Client: What is the target?

Consultant: A winged helix-turn-helix domain-containing protein from Nocardioides, possibly just one domain of it.

Client: The target sequence is: MIEVQDVRVDPSARRMWRGDREILLSRKEFDLVHALIVRAGSIVTREELMRDVWGVTFWTSSKTIDVHLGWVRRKLGDDTRQPRLITTIRGQGLRFELAEAVEAGSA

My starting minibinder is: HKKKSVHFFFVDDDGNFIEIFITRKIDDNGKIMYYVEVYEYNPDGEEISKKEYLFTRSQLKKFLKKYGFEDYVLDFIELLEQQ

Structure prediction before any mutation:
């Protein structure tokens, strides 16, 4: 069982929850979230995702990641202007965020 | 790492997302065949179909012609074989 923020993933059962609610994901969506949450806090590059999640050695575009991520965000309730679970790091990849400390407006 | 595979996708006129995976295979007689998986998702991300094919090279060219990838895909597959 992997838990980051209020998301829990059981890789052997291929089940996932946000809080008390089970989240039903497609096969690809589950594999995408799983690949990110096992390395929570670190950037997973688009190349890594295509090789490890899509299982391919050659692709015309990695934009399929963005399509599936959009569906994932909706199902997780993270489809806001500022996602709190999975963020896009421009030009690099995706990151499953650890629980962030909120700065209280002072350093 | 042993798996030589190629990925393409497009969005059709209805907004459905179509993903195509092609893997080169060699049968027991050494004949080159192409395993093709086609996934179709509706705009809400639900998988509405999965189709699988095992094609000769000629069959693969005909199949991919309707998607505009005929010559491009085969060139990539051949390049992967040389690495």
């Amino acid at each position: 069982m992997i838990e980051v923020q209020d998301v829990r993933v059981d890789p052997s059962a291929r089940r996932m929850w946000r809080g008390d609610r089970e989240i039903l994901l497609s096969r690809k969506e589950f594999d995408l979230v799983h690949a990110l949450i096992v390395r929570a806090g670190s950037i997973v590059t688009r190349e890594e995702l295509m090789r490890d999640v899509w299982g391919v050695t050659f692709w015309t575009s990695s934009k399929t990641i963005d399509v599936h991520l959009g569906w994932v965000r909706r199902k997780l309730g993270d489809d806001t202007r500022q996602p709190r679970l999975i963020t896009t790091i421009r030009g690099q990849g995706l990151r499953f965020e650890l629980a962030e400390a909120v700065e209280a407006g002072s350093a | 790492h042993k798996k030589k595979s190629v990925h393409f996708f497009f969005v059709d006129d209805d907004g459905n997302f179509i993903e195509i995976f092609i893997t080169r295979k060699i049968d027991d007689n050494g004949k080159i065949m192409y395993y093709v998986e086609v996934y179709e998702y509706n705009p809400d991300g639900e998988e509405i179909s999965k189709k699988e094919y095992l094609f000769t090279r000629s069959q693969l060219k005909k199949f991919l012609k309707k998607y505009g990838f005929e010559d491009y895909v085969l060139d990539f597959i051949e390049l992967l074989e040389q690495q």

Where is the site?

Consultant: Mainly on the target's loop from Gly55 to Ser61 and the helices flanking it, which present Trp54, Thr64, Val67, His68 and Trp71. All structures and binding changes here are computed, not measured.

Client: What is the expected effect of changing the binder's phenylalanine 9 to tyrosine, proline 43 to asparagine and lysine 50 to arginine?

Consultant: Expect much weaker binding. Tyr9 keeps target Ser61 and Lys63 but loses Thr64, and binder Ser5 and His7 lose hydrogen bonds to the target loop. The added hydroxyl may disturb the first strand, though no replacement is isolated.

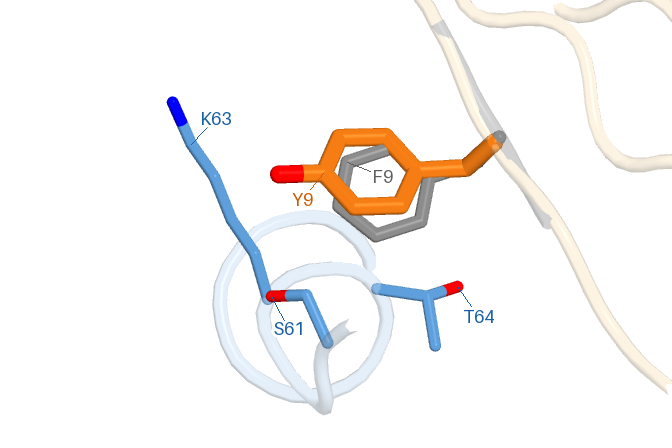
Phenylalanine 9 to tyrosine beside target Ser61, Lys63 and Thr64, with old side chains gray, new ones orange and target residues blue. The close-ups each come from a single predicted structure, whose polar contacts are dashed; the text goes by what most predictions agree on, which may be fewer bonds.

Client: Would tyrosine 41 to isoleucine with phenylalanine 76 to tyrosine be a step backward?

Consultant: Yes, a large one, as predicted. Tyr41 covers target His68 and Trp71, whereas Ile41 reaches only Trp71. Tyr76 picks up target Thr60, but that may not repay the lost ring.

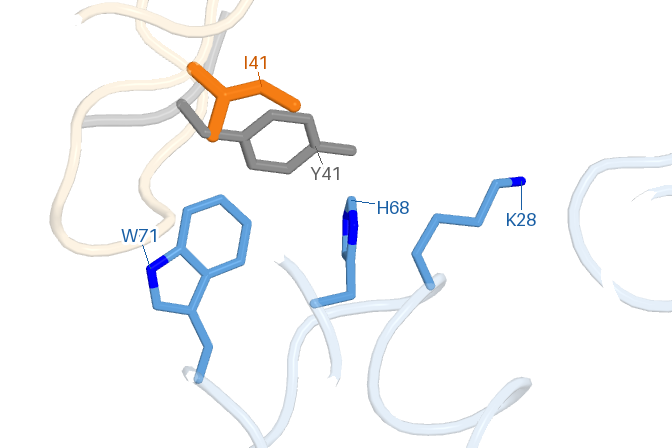
Tyrosine 41 to isoleucine, with target His68 and Trp71.

Client: Could phenylalanine 8 to leucine, asparagine 42 to leucine and aspartate 44 to tyrosine give a tighter hold?

Consultant: No, the modelled hold is far looser. Leu8 still meets target Thr60, and position 42 still only grazes Trp71. Tyr44 trades a salt bridge with target Arg74 for a hydrogen bond from its own backbone, so the missing charge may contribute.

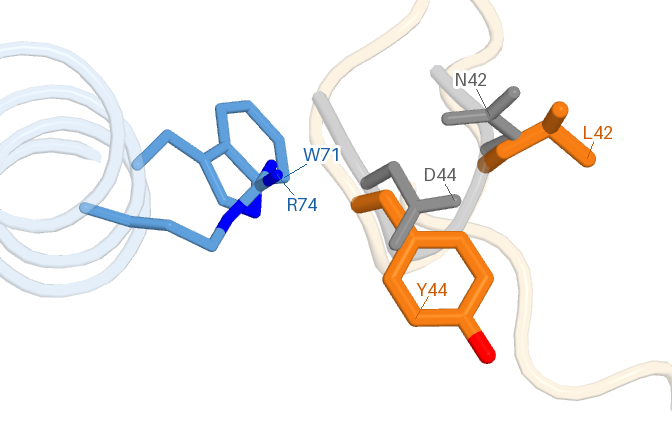
Aspartate 44 to tyrosine and asparagine 42 to leucine, with target Trp71 and Arg74.

Client: Can I order serine 5 to alanine, glutamate 19 to leucine and leucine 80 to isoleucine without losing binding?

Consultant: No, predicted binding drops sharply, and the mutant cannot be placed reliably. In the starting design, Glu19 hydrogen-bonds to target Trp54, Thr64 and His68, and Ser5 to the target loop's backbone. Neither new side chain can do that, a plausible cause.

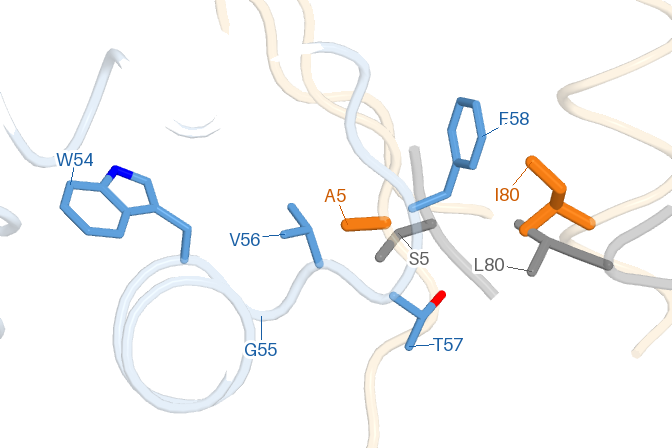
Serine 5 to alanine and leucine 80 to isoleucine, with target Trp54 through Phe58.

Client: What should I expect from serine 5 to arginine with glutamate 46 to glutamine?

Consultant: Stronger predicted binding, so this becomes the current lead. Arg5 keeps the backbone pairing with target Thr57 and Phe58, while its long side chain bonds to the backbone of Trp54 instead of Gly55 and Thr57. Position 46 has no lasting contact either way, so arginine seems the likelier contributor.

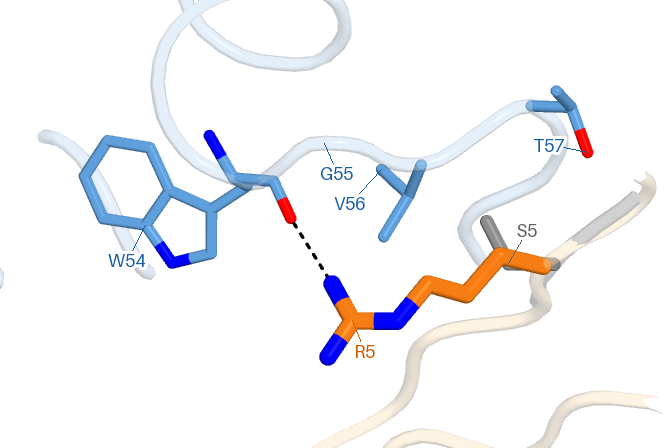
Serine 5 to arginine, with target Trp54 through Thr57.

Client: Would valine 11 to tryptophan set the binder back?

Consultant: No, it is a predicted step forward and joins the current lead. Val11 has no steady contact, but the larger indole reaches target Val67, probably burying more nonpolar surface.

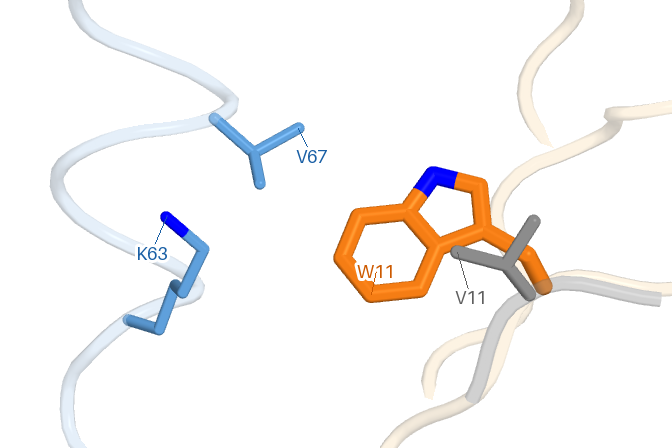
Valine 11 to tryptophan, with target Lys63 and Val67.

Client: Could lysine 3 to arginine, valine 6 to alanine and phenylalanine 17 to tyrosine tighten the hold?

Consultant: No, it is predicted to loosen. Tyr17 keeps target Thr64, Val67 and Trp71 and adds a hydrogen bond to Thr64, while positions 3 and 6 keep their partners. However, binder His7 loses target Trp59, and binder Phe8 loses Thr60. Which replacement is responsible is unclear.

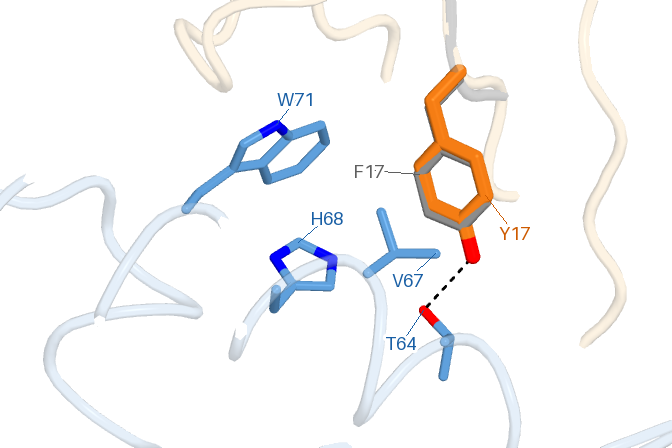
Phenylalanine 17 to tyrosine, with target Thr64, Val67 and Trp71.

Client: Can I safely order arginine 5 to glutamine with phenylalanine 76 to methionine?

Consultant: No, binding is expected to drop. Met76 still rests against target Phe58. The shorter Gln5 keeps the backbone pairing but loses hydrogen bonds to target Trp54 and Thr57, suggesting that arginine's reach helps.

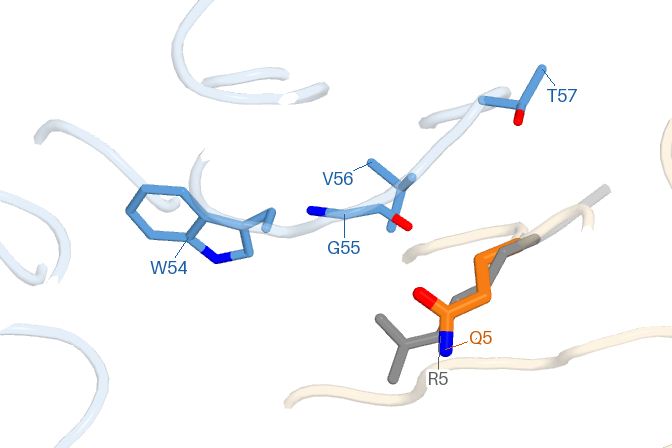
Arginine 5 to glutamine, with target Trp54 through Thr57.

Client: What is the expected effect of phenylalanine 9 to glutamate with tryptophan 11 to leucine?

Consultant: A large predicted loss of binding. Glu9 adds hydrogen bonds to target Ser61 and the backbone of Lys63 and Thr64, but Leu11 falls short of Val67. The new bonds apparently cannot compensate for removing both aromatic side chains.

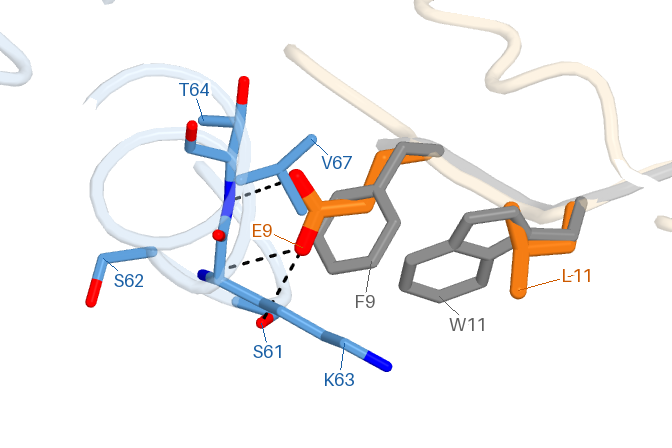
Phenylalanine 9 to glutamate and tryptophan 11 to leucine, with target Ser61 through Thr64 and Val67.

Client: Would histidine 7 to glutamine with glutamate 19 to tyrosine be a step backward?

Consultant: Yes, predicted binding worsens greatly, with no trustworthy placement. In the current lead, His7 nestles among target Trp54, Val56, Trp59 and Thr64. Bulky, neutral tyrosine is unlikely to reproduce Glu19's hydrogen bonds, and both mutants lacking that glutamate fare similarly.

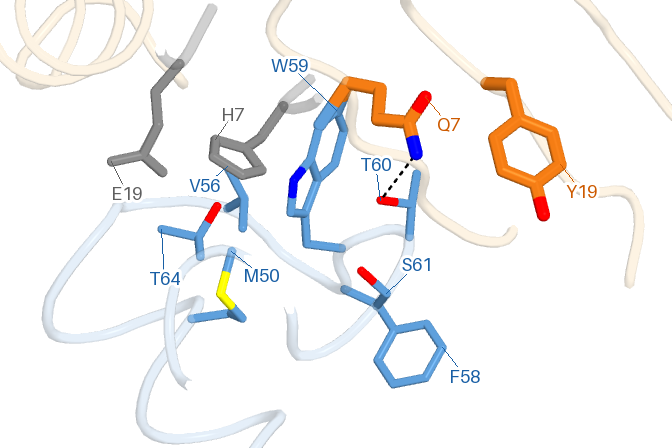
Histidine 7 to glutamine and glutamate 19 to tyrosine, with target Val56, Trp59 and Thr64.

Client: Could histidine 7 to valine alone give a tighter hold?

Consultant: No, the modelled hold stays similar, so the current lead stands. Val7 touches only target Val56, and its backbone pairing with Phe58 and Thr60 disappears. The contacts do not explain this tolerance.

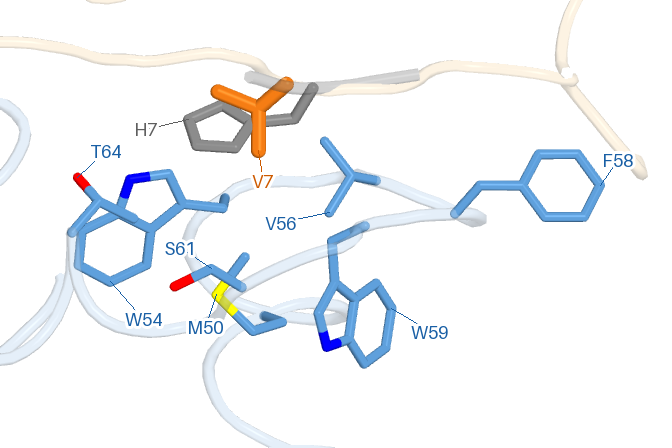
Histidine 7 to valine, with target Trp54, Val56, Phe58 and Trp59.

Client: Can I order phenylalanine 17 to glutamine with phenylalanine 21 to methionine without worry?

Consultant: No, expected binding falls steeply, and the pose becomes uncertain. Phe17 normally covers target Thr64, Val67 and Trp71, and Phe21 covers Trp54 and Val56. Flexible chains, especially polar glutamine, probably suit these largely nonpolar patches poorly.

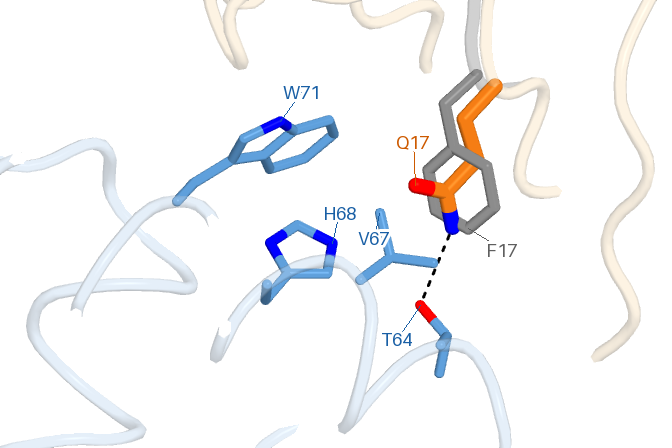
Phenylalanine 17 to glutamine, with target Thr64, Val67 and Trp71.

Client: What about lysine 50 to arginine with phenylalanine 76 to valine?

Consultant: Essentially no effect is expected, and neither is kept. Arg50 only brushes target Arg27, and Val76 gives up contact with target Phe58. Both positions appear forgiving here.

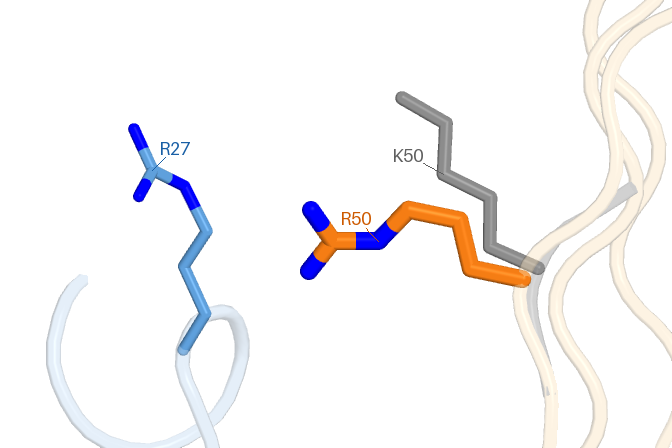
Lysine 50 to arginine, with target Arg27.

Client: Would tyrosine 39 to aspartate, proline 43 to lysine and leucine 79 to phenylalanine set us back?

Consultant: No, predicted binding improves, and all three enter the current lead. Phe79 touches target Thr57 as well as Phe58, which leucine already meets. Lys43 preserves the backbone hydrogen bond to target Trp71, and Asp39 drops a faint contact with Arg27. Broader packing may help, but the credit cannot be divided.

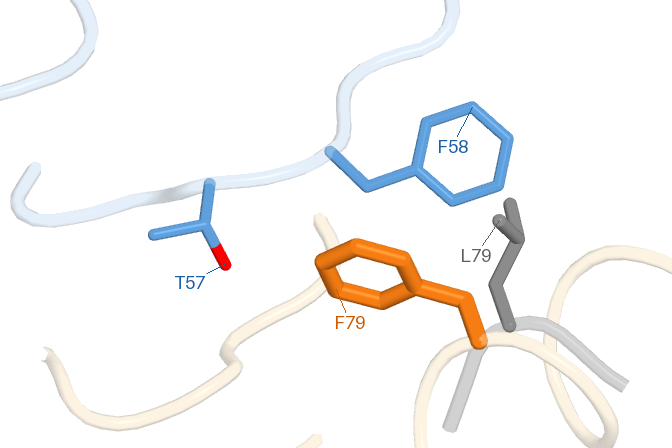
Leucine 79 to phenylalanine, with target Thr57 and Phe58.

Client: Could phenylalanine 21 to arginine tighten the hold?

Consultant: No, the computed hold is looser. Arg21 keeps target Val56 but loses Trp54 and brings positive charge near Lys28. Binder Arg5 also loses its bond to Trp54. Poorer packing and repulsion probably both count.

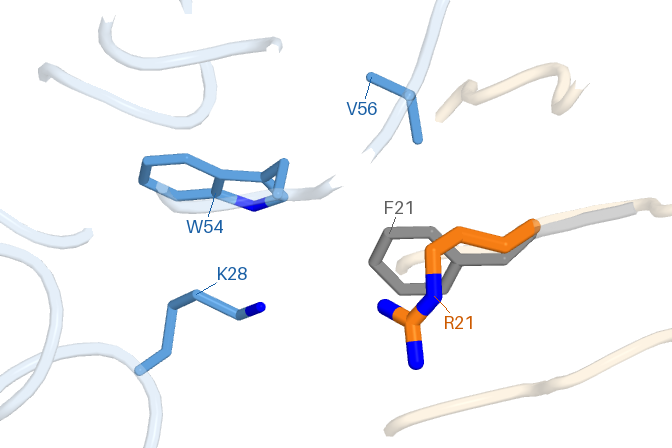
Phenylalanine 21 to arginine, with target Lys28, Trp54 and Val56.

Client: Can I order phenylalanine 17 to isoleucine without losing binding?

Consultant: No, a large drop is predicted. Ile17 retains target Val67 and Trp71 but misses Thr64. Being nonpolar seems insufficient here without the ring's shape and reach.

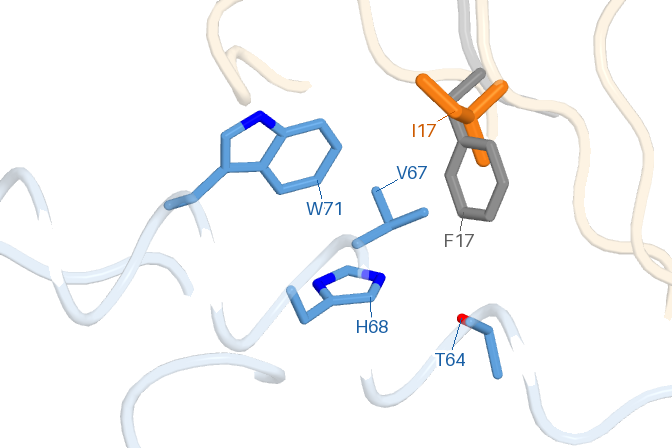
Phenylalanine 17 to isoleucine, with target Thr64, Val67 and Trp71.

Client: What is the expected effect of valine 6 to alanine, histidine 7 to leucine and phenylalanine 9 to glutamate?

Consultant: Binding is expected to diminish. Ala6 still meets target Phe58, but Leu7 loses Met50, Trp54, Thr64 and the pairing with Thr60. Glu9 bonds to the backbone of target Thr64 while losing Ser61. Since valine is tolerated at 7, the other replacements may matter more.

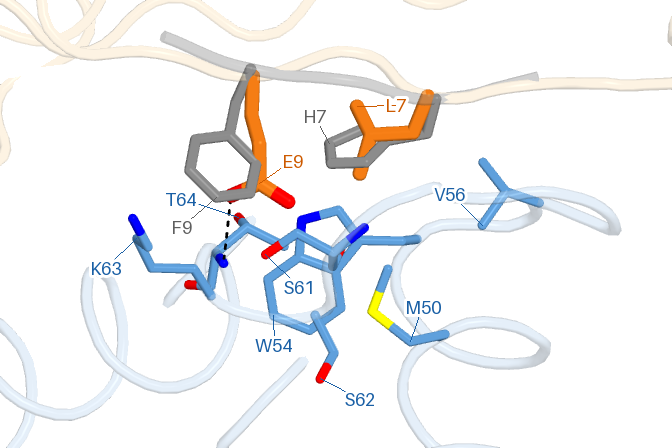
Histidine 7 to leucine and phenylalanine 9 to glutamate, with target Met50, Trp54, Ser61 and Thr64.

Client: Would phenylalanine 21 to histidine be a step backward?

Consultant: Yes, predicted binding worsens. The smaller, more polar ring only skims target Trp54 and Val56, so full nonpolar coverage seems to matter.

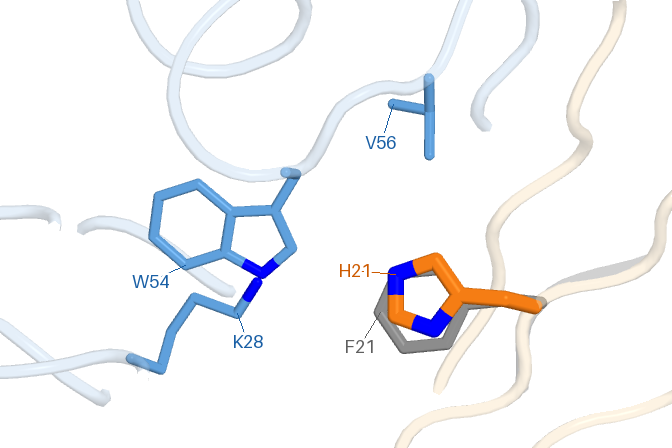
Phenylalanine 21 to histidine, with target Trp54 and Val56.

Client: Which design comes out best?

Consultant: The current lead, carrying Arg5, Trp11, Asp39, Lys43, Gln46 and Phe79. It has a confidently modelled interface and is predicted to bind far better than the start.

Its sequence is: HKKKRVHFFFWDDDGNFIEIFITRKIDDNGKIMYYVEVDEYNKDGQEISKKEYLFTRSQLKKFLKKYGFEDYVLDFIEFLEQQ

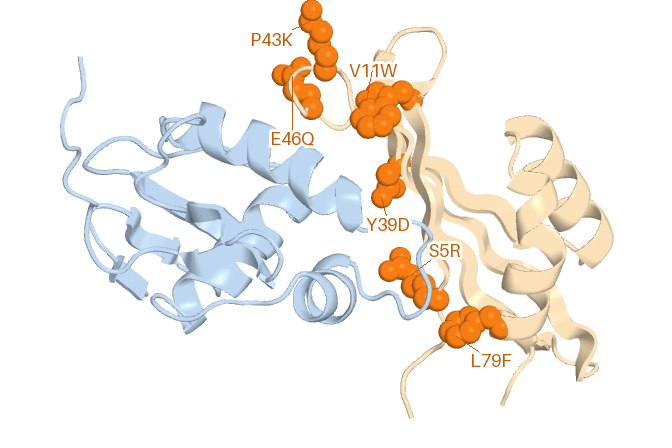
The whole final complex, with the target pale blue, the binder pale orange and side chains that differ from the start as orange spheres.

Client: So what does this target want from a binder?

Consultant: The predictions favor a first strand paired with the target loop, backed by aromatic side chains. Single replacements give the clearest evidence: tryptophan at binder position 11 against target Val67, phenylalanine at 17 across Thr64, Val67 and Trp71, and phenylalanine at 21 on Trp54 and Val56.

Combined replacements point less firmly to binder Glu19 bonding with target Trp54, Thr64 and His68, and to binder Arg5 reaching the backbone of target Trp54. They also support the binder's Phe9, Tyr41 and Phe79 for packing. Binder positions 7, 50 and 76 allow some variation.

The predictions argue against removing the carboxylate at binder position 19, swapping the rings at 17 or 21 for smaller or more polar groups, and placing positive charge near target Lys28. An extra hydrogen bond does not guarantee better predicted binding when packing is lost.